User: The target is a thioesterase from Mycobacteriales, and the site mixes greasy side chains with acidic ones, mostly on loops. How can a nanobody cover the first kind while still giving polar groups suitable partners?

Target sequence: MAVRGKHFELSGLEFLRALASGELEHSPIAHTLGFRVTEAKEGSATIELEPAEFLYNAVGSVHGGAVTAIADSAMGFAVSTTLPASVGYTTLDLNIRFLRPVTEETGTIRATGYAEHSGRTTATARAEIRDSDDRLLASATARCMILRPESS

Starting nanobody: QVQLQESGGGLVQPGGSLRLSCAASGFISGIISMSWVRQAPGEGREWVSSIIVYGNSAYYDDSVKGRFTIARDNVKNTLYLLMDSLKSDDTAVYYCTTLKLNVEKVTLKRVWGQGTQVTVSS

Model: The starting design lays its framework against target Val3 and Phe8, sets CDR2 near target Phe15 and Leu24, and runs CDR3 along target Leu147 to Glu150. All structures and binding outcomes here are computed predictions, not measurements. Numbering is sequential along each chain, with no antibody scheme, and residues are the binder's unless marked as the target's. Each round edits the baseline, the best design so far.

User: What comes of Ser50 to Met with Arg110 to Leu?

Model: Ser50 grazes target Phe8, while Arg110 in CDR3 rests on that ring and forms a salt bridge with target Glu9. Predicted affinity decreases sharply, so the baseline stands. No reliable pose emerges, leaving the lost charge pair a plausible but unconfirmed cause.

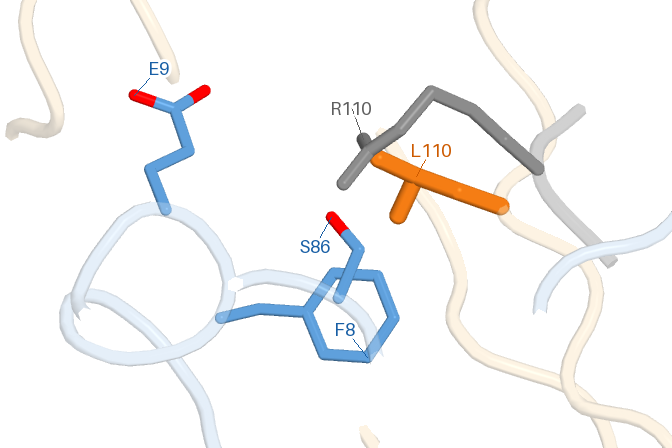
Arg110 to Leu, with the old side chain gray, the new one orange, and target Phe8, Glu9 and Ser86 blue. Throughout, dashed lines are the polar contacts of just the one model drawn; the text goes by what most predictions agree on, which may be fewer bonds.

User: And Ile31 to Leu with Gly55 to Ser?

Model: Ile31 in CDR1 has no stable contact, and Gly55 in CDR2 skims target Glu25, His26 and Pro28. The pair is predicted to be tolerated, with no clear gain, and is not kept. Ser55 meets target Glu25, and new hydrogen bonds elsewhere may be offset by lost packing.

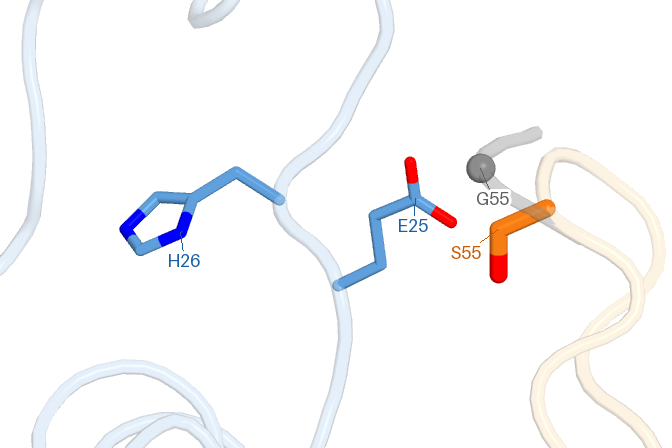
Gly55 to Ser beside target Glu25 and His26.

User: What about Ser35 to Leu and Lys105 to Tyr?

Model: Ser35 in CDR1 sits against target Phe8, and Lys105 in CDR3 brushes target Glu150. The variant underperforms in silico and is dropped. Both replacements keep those contacts, but Thr97 loses target Phe8 and Tyr59 loses target Leu10, so leucine's bulk may disturb its neighbours.

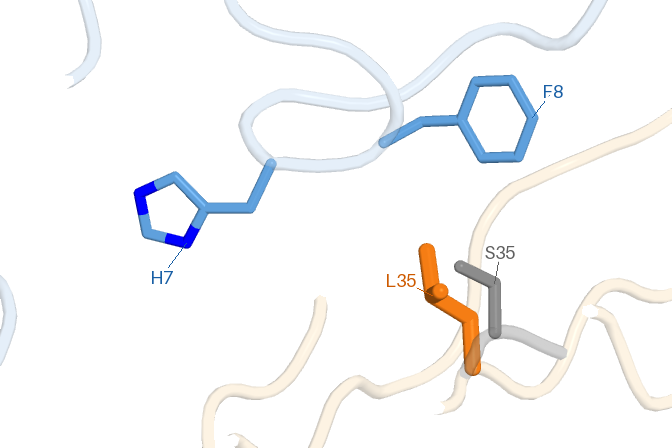
Ser35 to Leu near target His7 and Phe8.

User: How do Tyr59 to Met and Val106 to Leu fare?

Model: Tyr59 in CDR2 lies against target His7, Leu10 and Leu24, and Val106 in CDR3 against target Leu147. Predicted affinity increases, and both edits enter the baseline. Met59 keeps target His7 and Leu24, while Leu106 only skims target Met145 through Arg148. The contacts don't explain the gain.

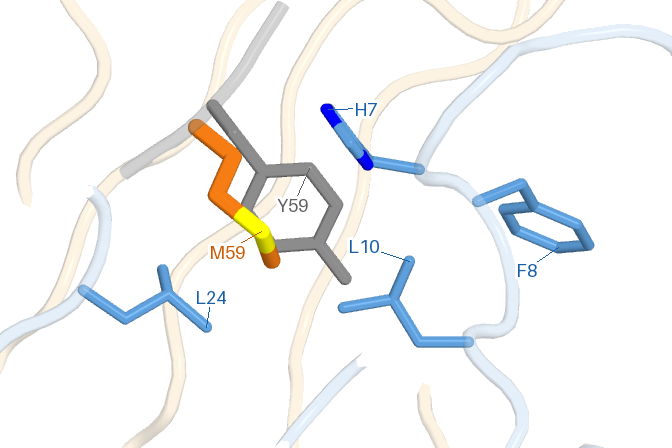
Tyr59 to Met among target His7, Phe8, Leu10 and Leu24.

User: What follows from Thr97 to Ala and Asn102 to Pro?

Model: In CDR3, Thr97 touches target Phe8 and Asn102 hydrogen-bonds to target Glu150. The modelled interface deteriorates greatly, and neither edit stays. Both contacts vanish, which new polar contacts elsewhere apparently cannot offset. Alanine has less reach, and proline cannot donate a hydrogen bond.

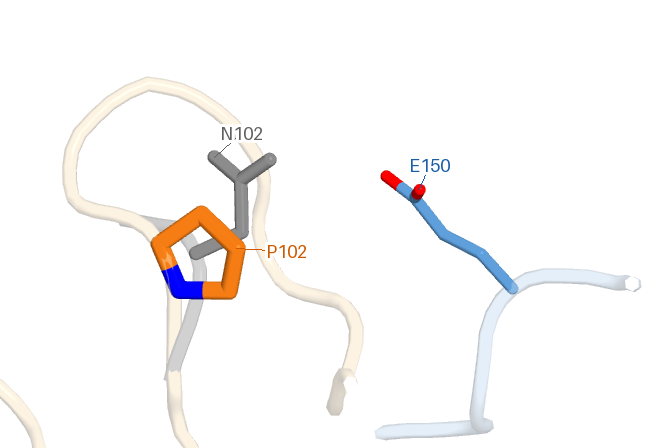
Asn102 to Pro near target Glu150.

User: Take Ser33 to Thr, Val53 to Thr, Met59 to Tyr and Arg110 to Thr.

Model: Ser33 and Val53 have no lasting contacts, Met59 touches target His7 and Leu24, and Arg110 engages target Phe8 and Glu9. The set is predicted to diminish binding greatly and is discarded. Tyr59 keeps methionine's partners, but Thr110 loses arginine's, making it the likeliest cause.

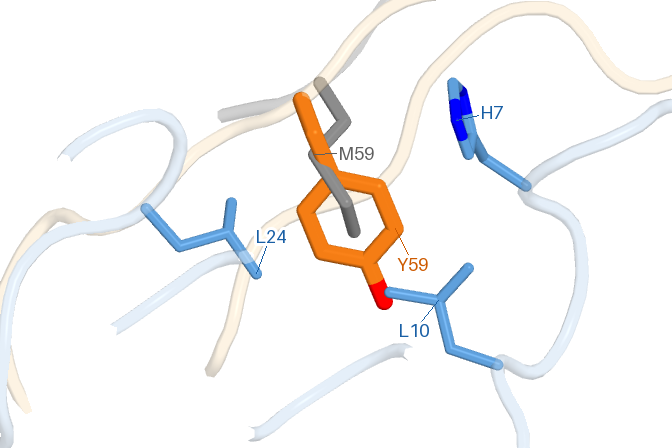
Met59 to Tyr beside target His7, Leu10 and Leu24.

User: What about Ser50 to Phe, Leu101 to Gln, Lys109 to Asp and Arg110 to Thr?

Model: Ser50 now has no stable partner. Leu101 meets target Leu147, Lys109 target Glu150, and Arg110 target Phe8 and Glu9. This round underperforms in silico, leaving the baseline unchanged. Phe50 reaches target Leu10 and Leu24, and Gln101 keeps its contact. However, the arginine's salt bridge goes, and Asp109 probably repels target Glu150, which loses its hydrogen bonds to Asn102 and Thr107.

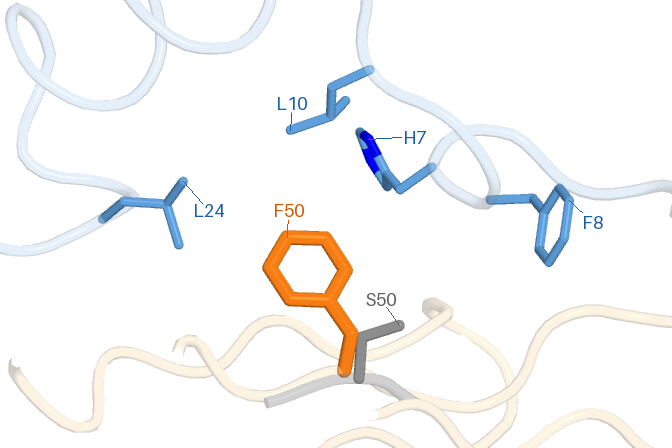
Ser50 to Phe among target His7, Phe8, Leu10 and Leu24.

User: And Asn102 to Met with Arg110 to Thr?

Model: Asn102 bonds to target Glu150, and Arg110 to target Glu9. Predicted affinity decreases steeply, so the pair is rejected. Met102 touches target Glu150 without a hydrogen bond, and Thr110 holds nothing. Depriving both carboxylates of these partners is the likely cost.

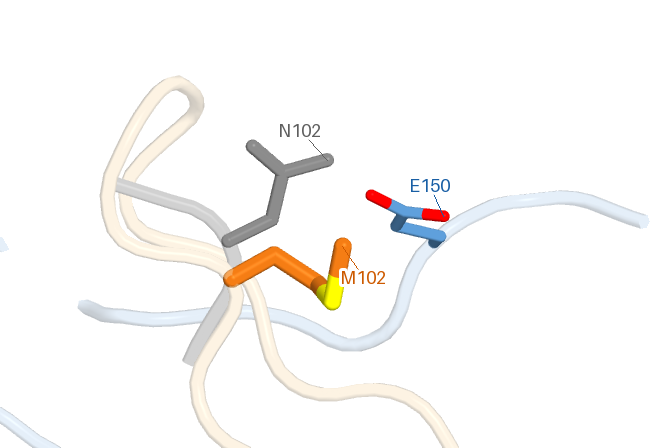
Asn102 to Met beside target Glu150.

User: How about Ser57 to Glu and Lys109 to Met?

Model: Ser57 in CDR2 hydrogen-bonds to the backbone of target Glu25, and Lys109 lies along target Glu150. The edits are predicted to be damaging and are left out. Both new residues touch the same partners, but the backbone bond disappears and Tyr54 leaves target Pro28. A more negative binder may also suit this acidic surface poorly.

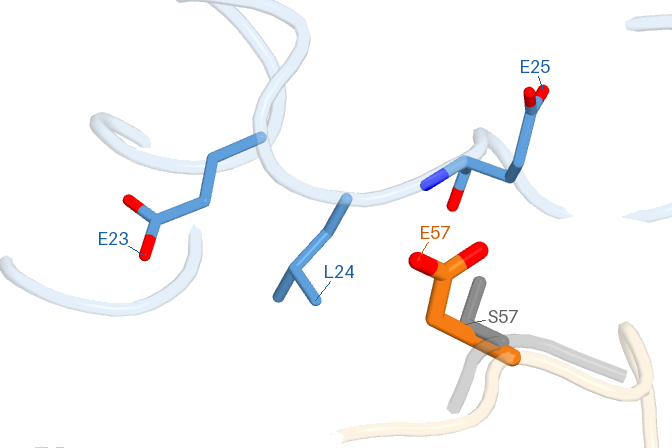
Ser57 to Glu near target Glu23, Leu24 and Glu25.

User: Consider Ile52 to Leu, Tyr54 to Glu, Ser57 to Gly and Asn102 to Ser.

Model: In CDR2, Ile52 covers target Phe15 and Tyr54 covers target Pro28, while Ser57 and Asn102 bond to target Glu25 and Glu150. The modelled interface deteriorates severely, and the baseline holds. Leu52 keeps its contact, but the others make only glancing ones, suggesting a combined loss of packing and hydrogen bonding.

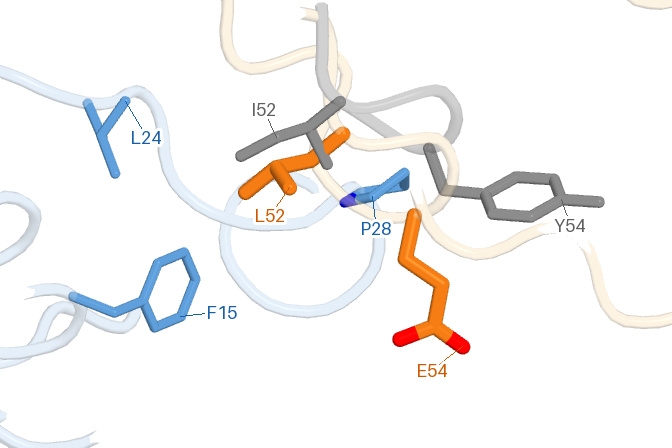
Tyr54 to Glu and Ile52 to Leu with target Phe15, Leu24 and Pro28.

User: What do Lys105 to Arg and Leu106 to Trp do?

Model: Lys105 lightly touches target Glu150, as Leu106 does target Met145 through Arg148. Predicted affinity is essentially unchanged, and the edits are not adopted. Arg105 finds no stable partner, while Trp106 settles on target Leu92, Met145 and Leu147. There seems to be room for bulk, without evident reward.

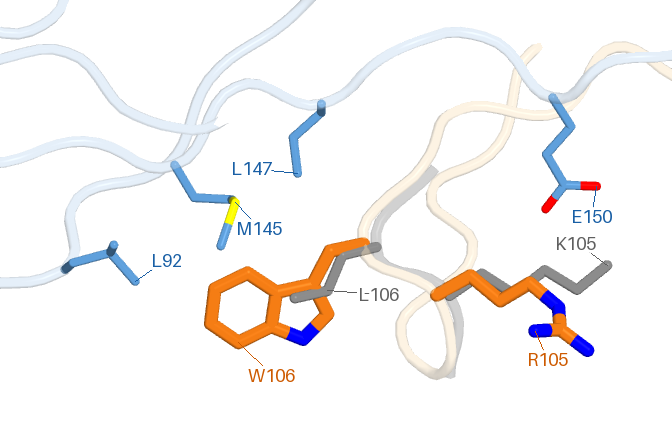
Leu106 to Trp and Lys105 to Arg with target Leu92, Met145, Leu147 and Glu150.

User: And Ser35 to Asp, Leu101 to Ile, Leu106 to Lys and Leu108 to Tyr?

Model: Ser35 meets target Phe8, and Leu101 and Leu106 lie by target Leu147. Leu108 touches target Val87 and pairs its backbone with target Arg148 and Glu150. The set is predicted to be very damaging and is dropped. The pose is too uncertain to read, though charges beside greasy residues could be costly.

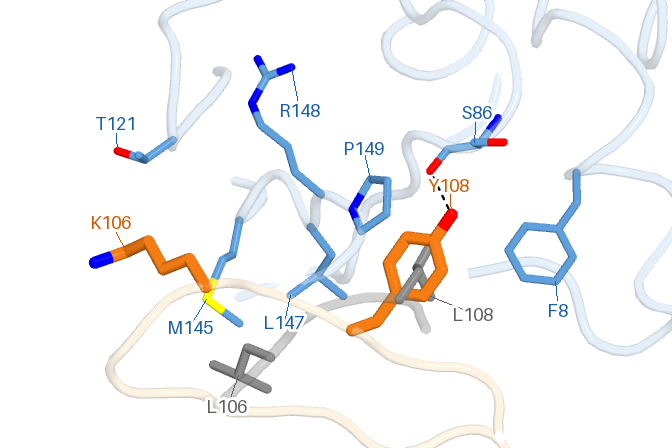
Leu108 to Tyr and Leu106 to Lys with target residues including Met145, Leu147 and Arg148.

User: What of Ser35 to Gly, Ser57 to Ala, Asn102 to Asp and Lys105 to Ser?

Model: Ser35 touches target Phe8, Ser57 bonds to target Glu25, and Asn102 bonds to target Glu150, which Lys105 brushes. Predicted affinity decreases, so none is kept. Gly35 and Ser105 lose contact, Ala57 lacks the bonding hydroxyl, and Asp102 brings a like charge near target Glu150. Any of these could contribute.

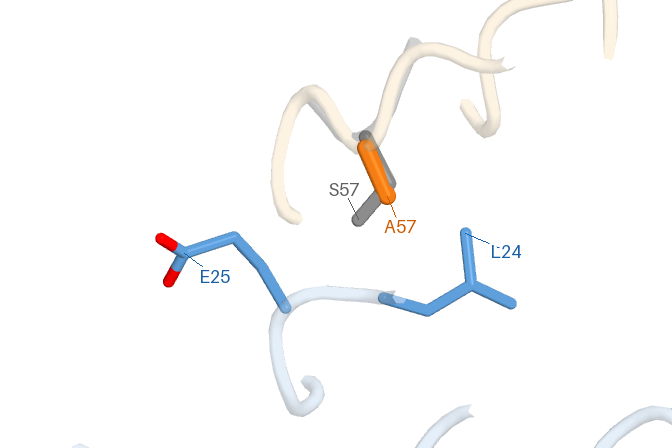
Ser57 to Ala beside target Leu24 and Glu25.

User: Suppose the edits are Ser35 to Leu, Met59 to Ile, Thr97 to Leu and Arg110 to Val.

Model: Ser35, Thr97 and Arg110 surround target Phe8, and Met59 touches target His7 and Leu24. The variant underperforms badly in silico and is set aside. There is no dependable pose, so crowding around the ring and loss of arginine's salt bridge remain conjectures.

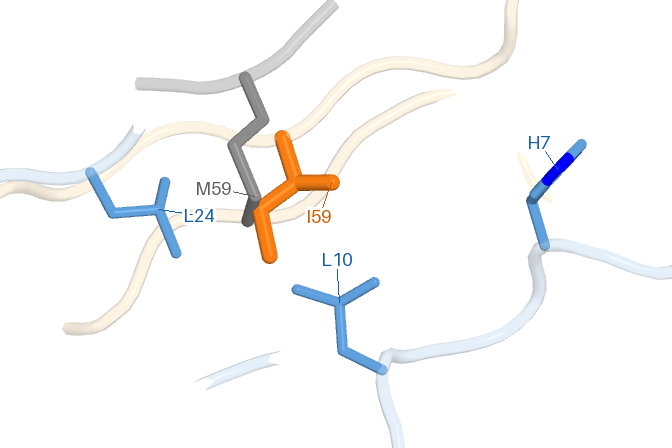
Met59 to Ile near target His7, Leu10 and Leu24.

User: How about Ile52 to Tyr with Gly55 to Ser?

Model: Ile52 rests on target Phe15, and Gly55 skims target Glu25, His26 and Pro28. The pair is predicted to boost binding and joins the baseline. Tyr52 spans target Phe15 and Leu24, while Tyr54 gains target Phe15, His26 and a bond to the Glu25 backbone. Ser55 makes only light contact, so the larger ring may be responsible, though it is never tested alone.

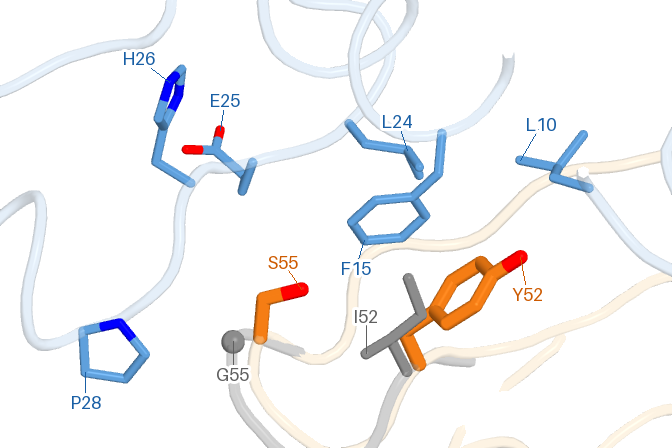
Ile52 to Tyr and Gly55 to Ser with target residues including Phe15, Leu24, Glu25 and His26.

User: What comes of Ile28 to Leu, Ile31 to Leu, Ser33 to Thr and Leu99 to Tyr?

Model: The three CDR1 residues have no stable contacts, and Leu99 in CDR3 grazes target Ser86. The modelled interface improves, and all four edits carry forward. Tyr99 lies against target Ser86 and hydrogen-bonds to its backbone, although Leu101 leaves target Leu147. That bond plausibly helps, but the CDR1 edits, still out of contact, could act indirectly.

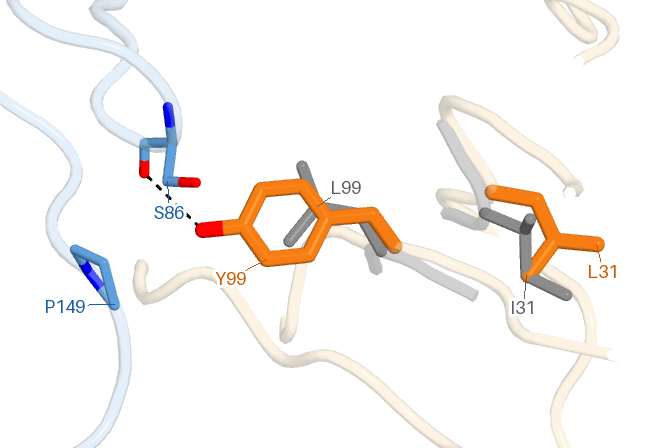
Leu99 to Tyr and Ile31 to Leu with target Ser86 and Pro149.

User: And Ser57 to Asn with Leu106 to Val?

Model: Ser57 touches target Leu24 and bonds to the target's Glu25 backbone, while Leu106 now rests on target Met145. Predicted affinity decreases sharply, and the baseline stays. Val106 keeps its contact, but Asn57 meets target Leu24 and Glu25 without the bond, and Tyr54 loses its recently gained contacts. Serine's small hydroxyl may help seat this loop.

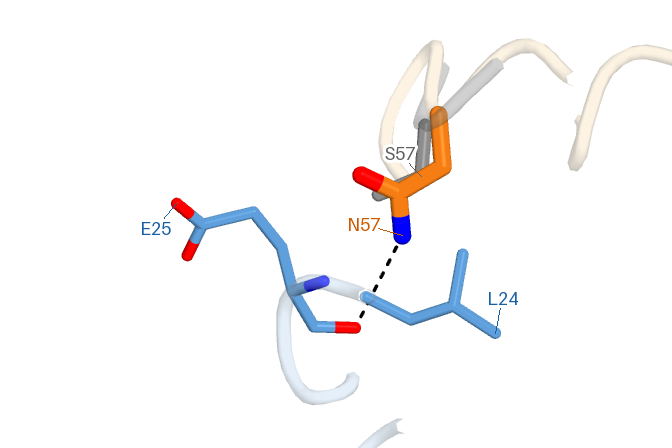
Ser57 to Asn beside target Leu24 and Glu25.

User: Which design comes out best overall?

Model: It combines Ile28 to Leu, Ile31 to Leu, Ser33 to Thr, Ile52 to Tyr, Gly55 to Ser, Tyr59 to Met, Leu99 to Tyr and Val106 to Leu. It far outperforms the start in silico, with a confidently predicted interface.

Its sequence: QVQLQESGGGLVQPGGSLRLSCAASGFLSGLITMSWVRQAPGEGREWVSSIYVYSNSAMYDDSVKGRFTIARDNVKNTLYLLMDSLKSDDTAVYYCTTYKLNVEKLTLKRVWGQGTQVTVSS

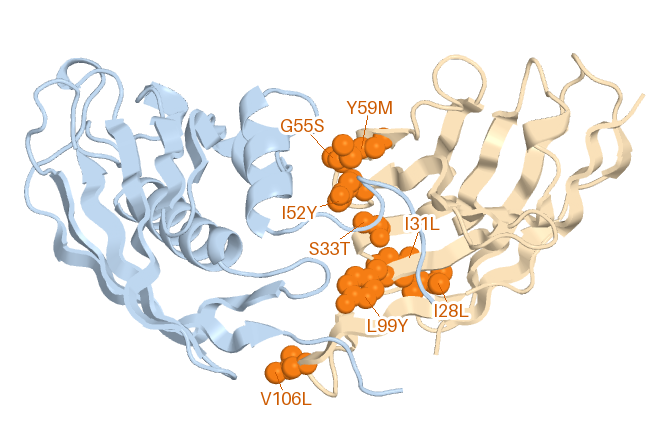
The final complex, with the target pale blue, the binder pale orange and side chains that differ from the start as orange spheres.

User: So what does this target want from a binder?

Model: Edits always come in groups here, so preferences at single positions are inferred. The predictions favor hydrophobic cover of target Val3 and Phe8 by Val37, Trp47 and Trp112, with Arg110 both touching that ring and pairing with target Glu9. In CDR2, they favor tyrosines at 52 and 54 over target Phe15, Leu24 and Pro28, with Met59 alongside and Ser57 bonding to the target backbone. In CDR3, they favor Tyr99 reaching target Ser86, backbone pairing through Leu108, and neutral donors, Asn102 and Thr107, for target Glu150.

They disfavor acids near the target's glutamates and larger side chains at 35 beside target Phe8. Every variant that replaces Ser35, Ser57, Asn102 or Arg110 is predicted to bind less well.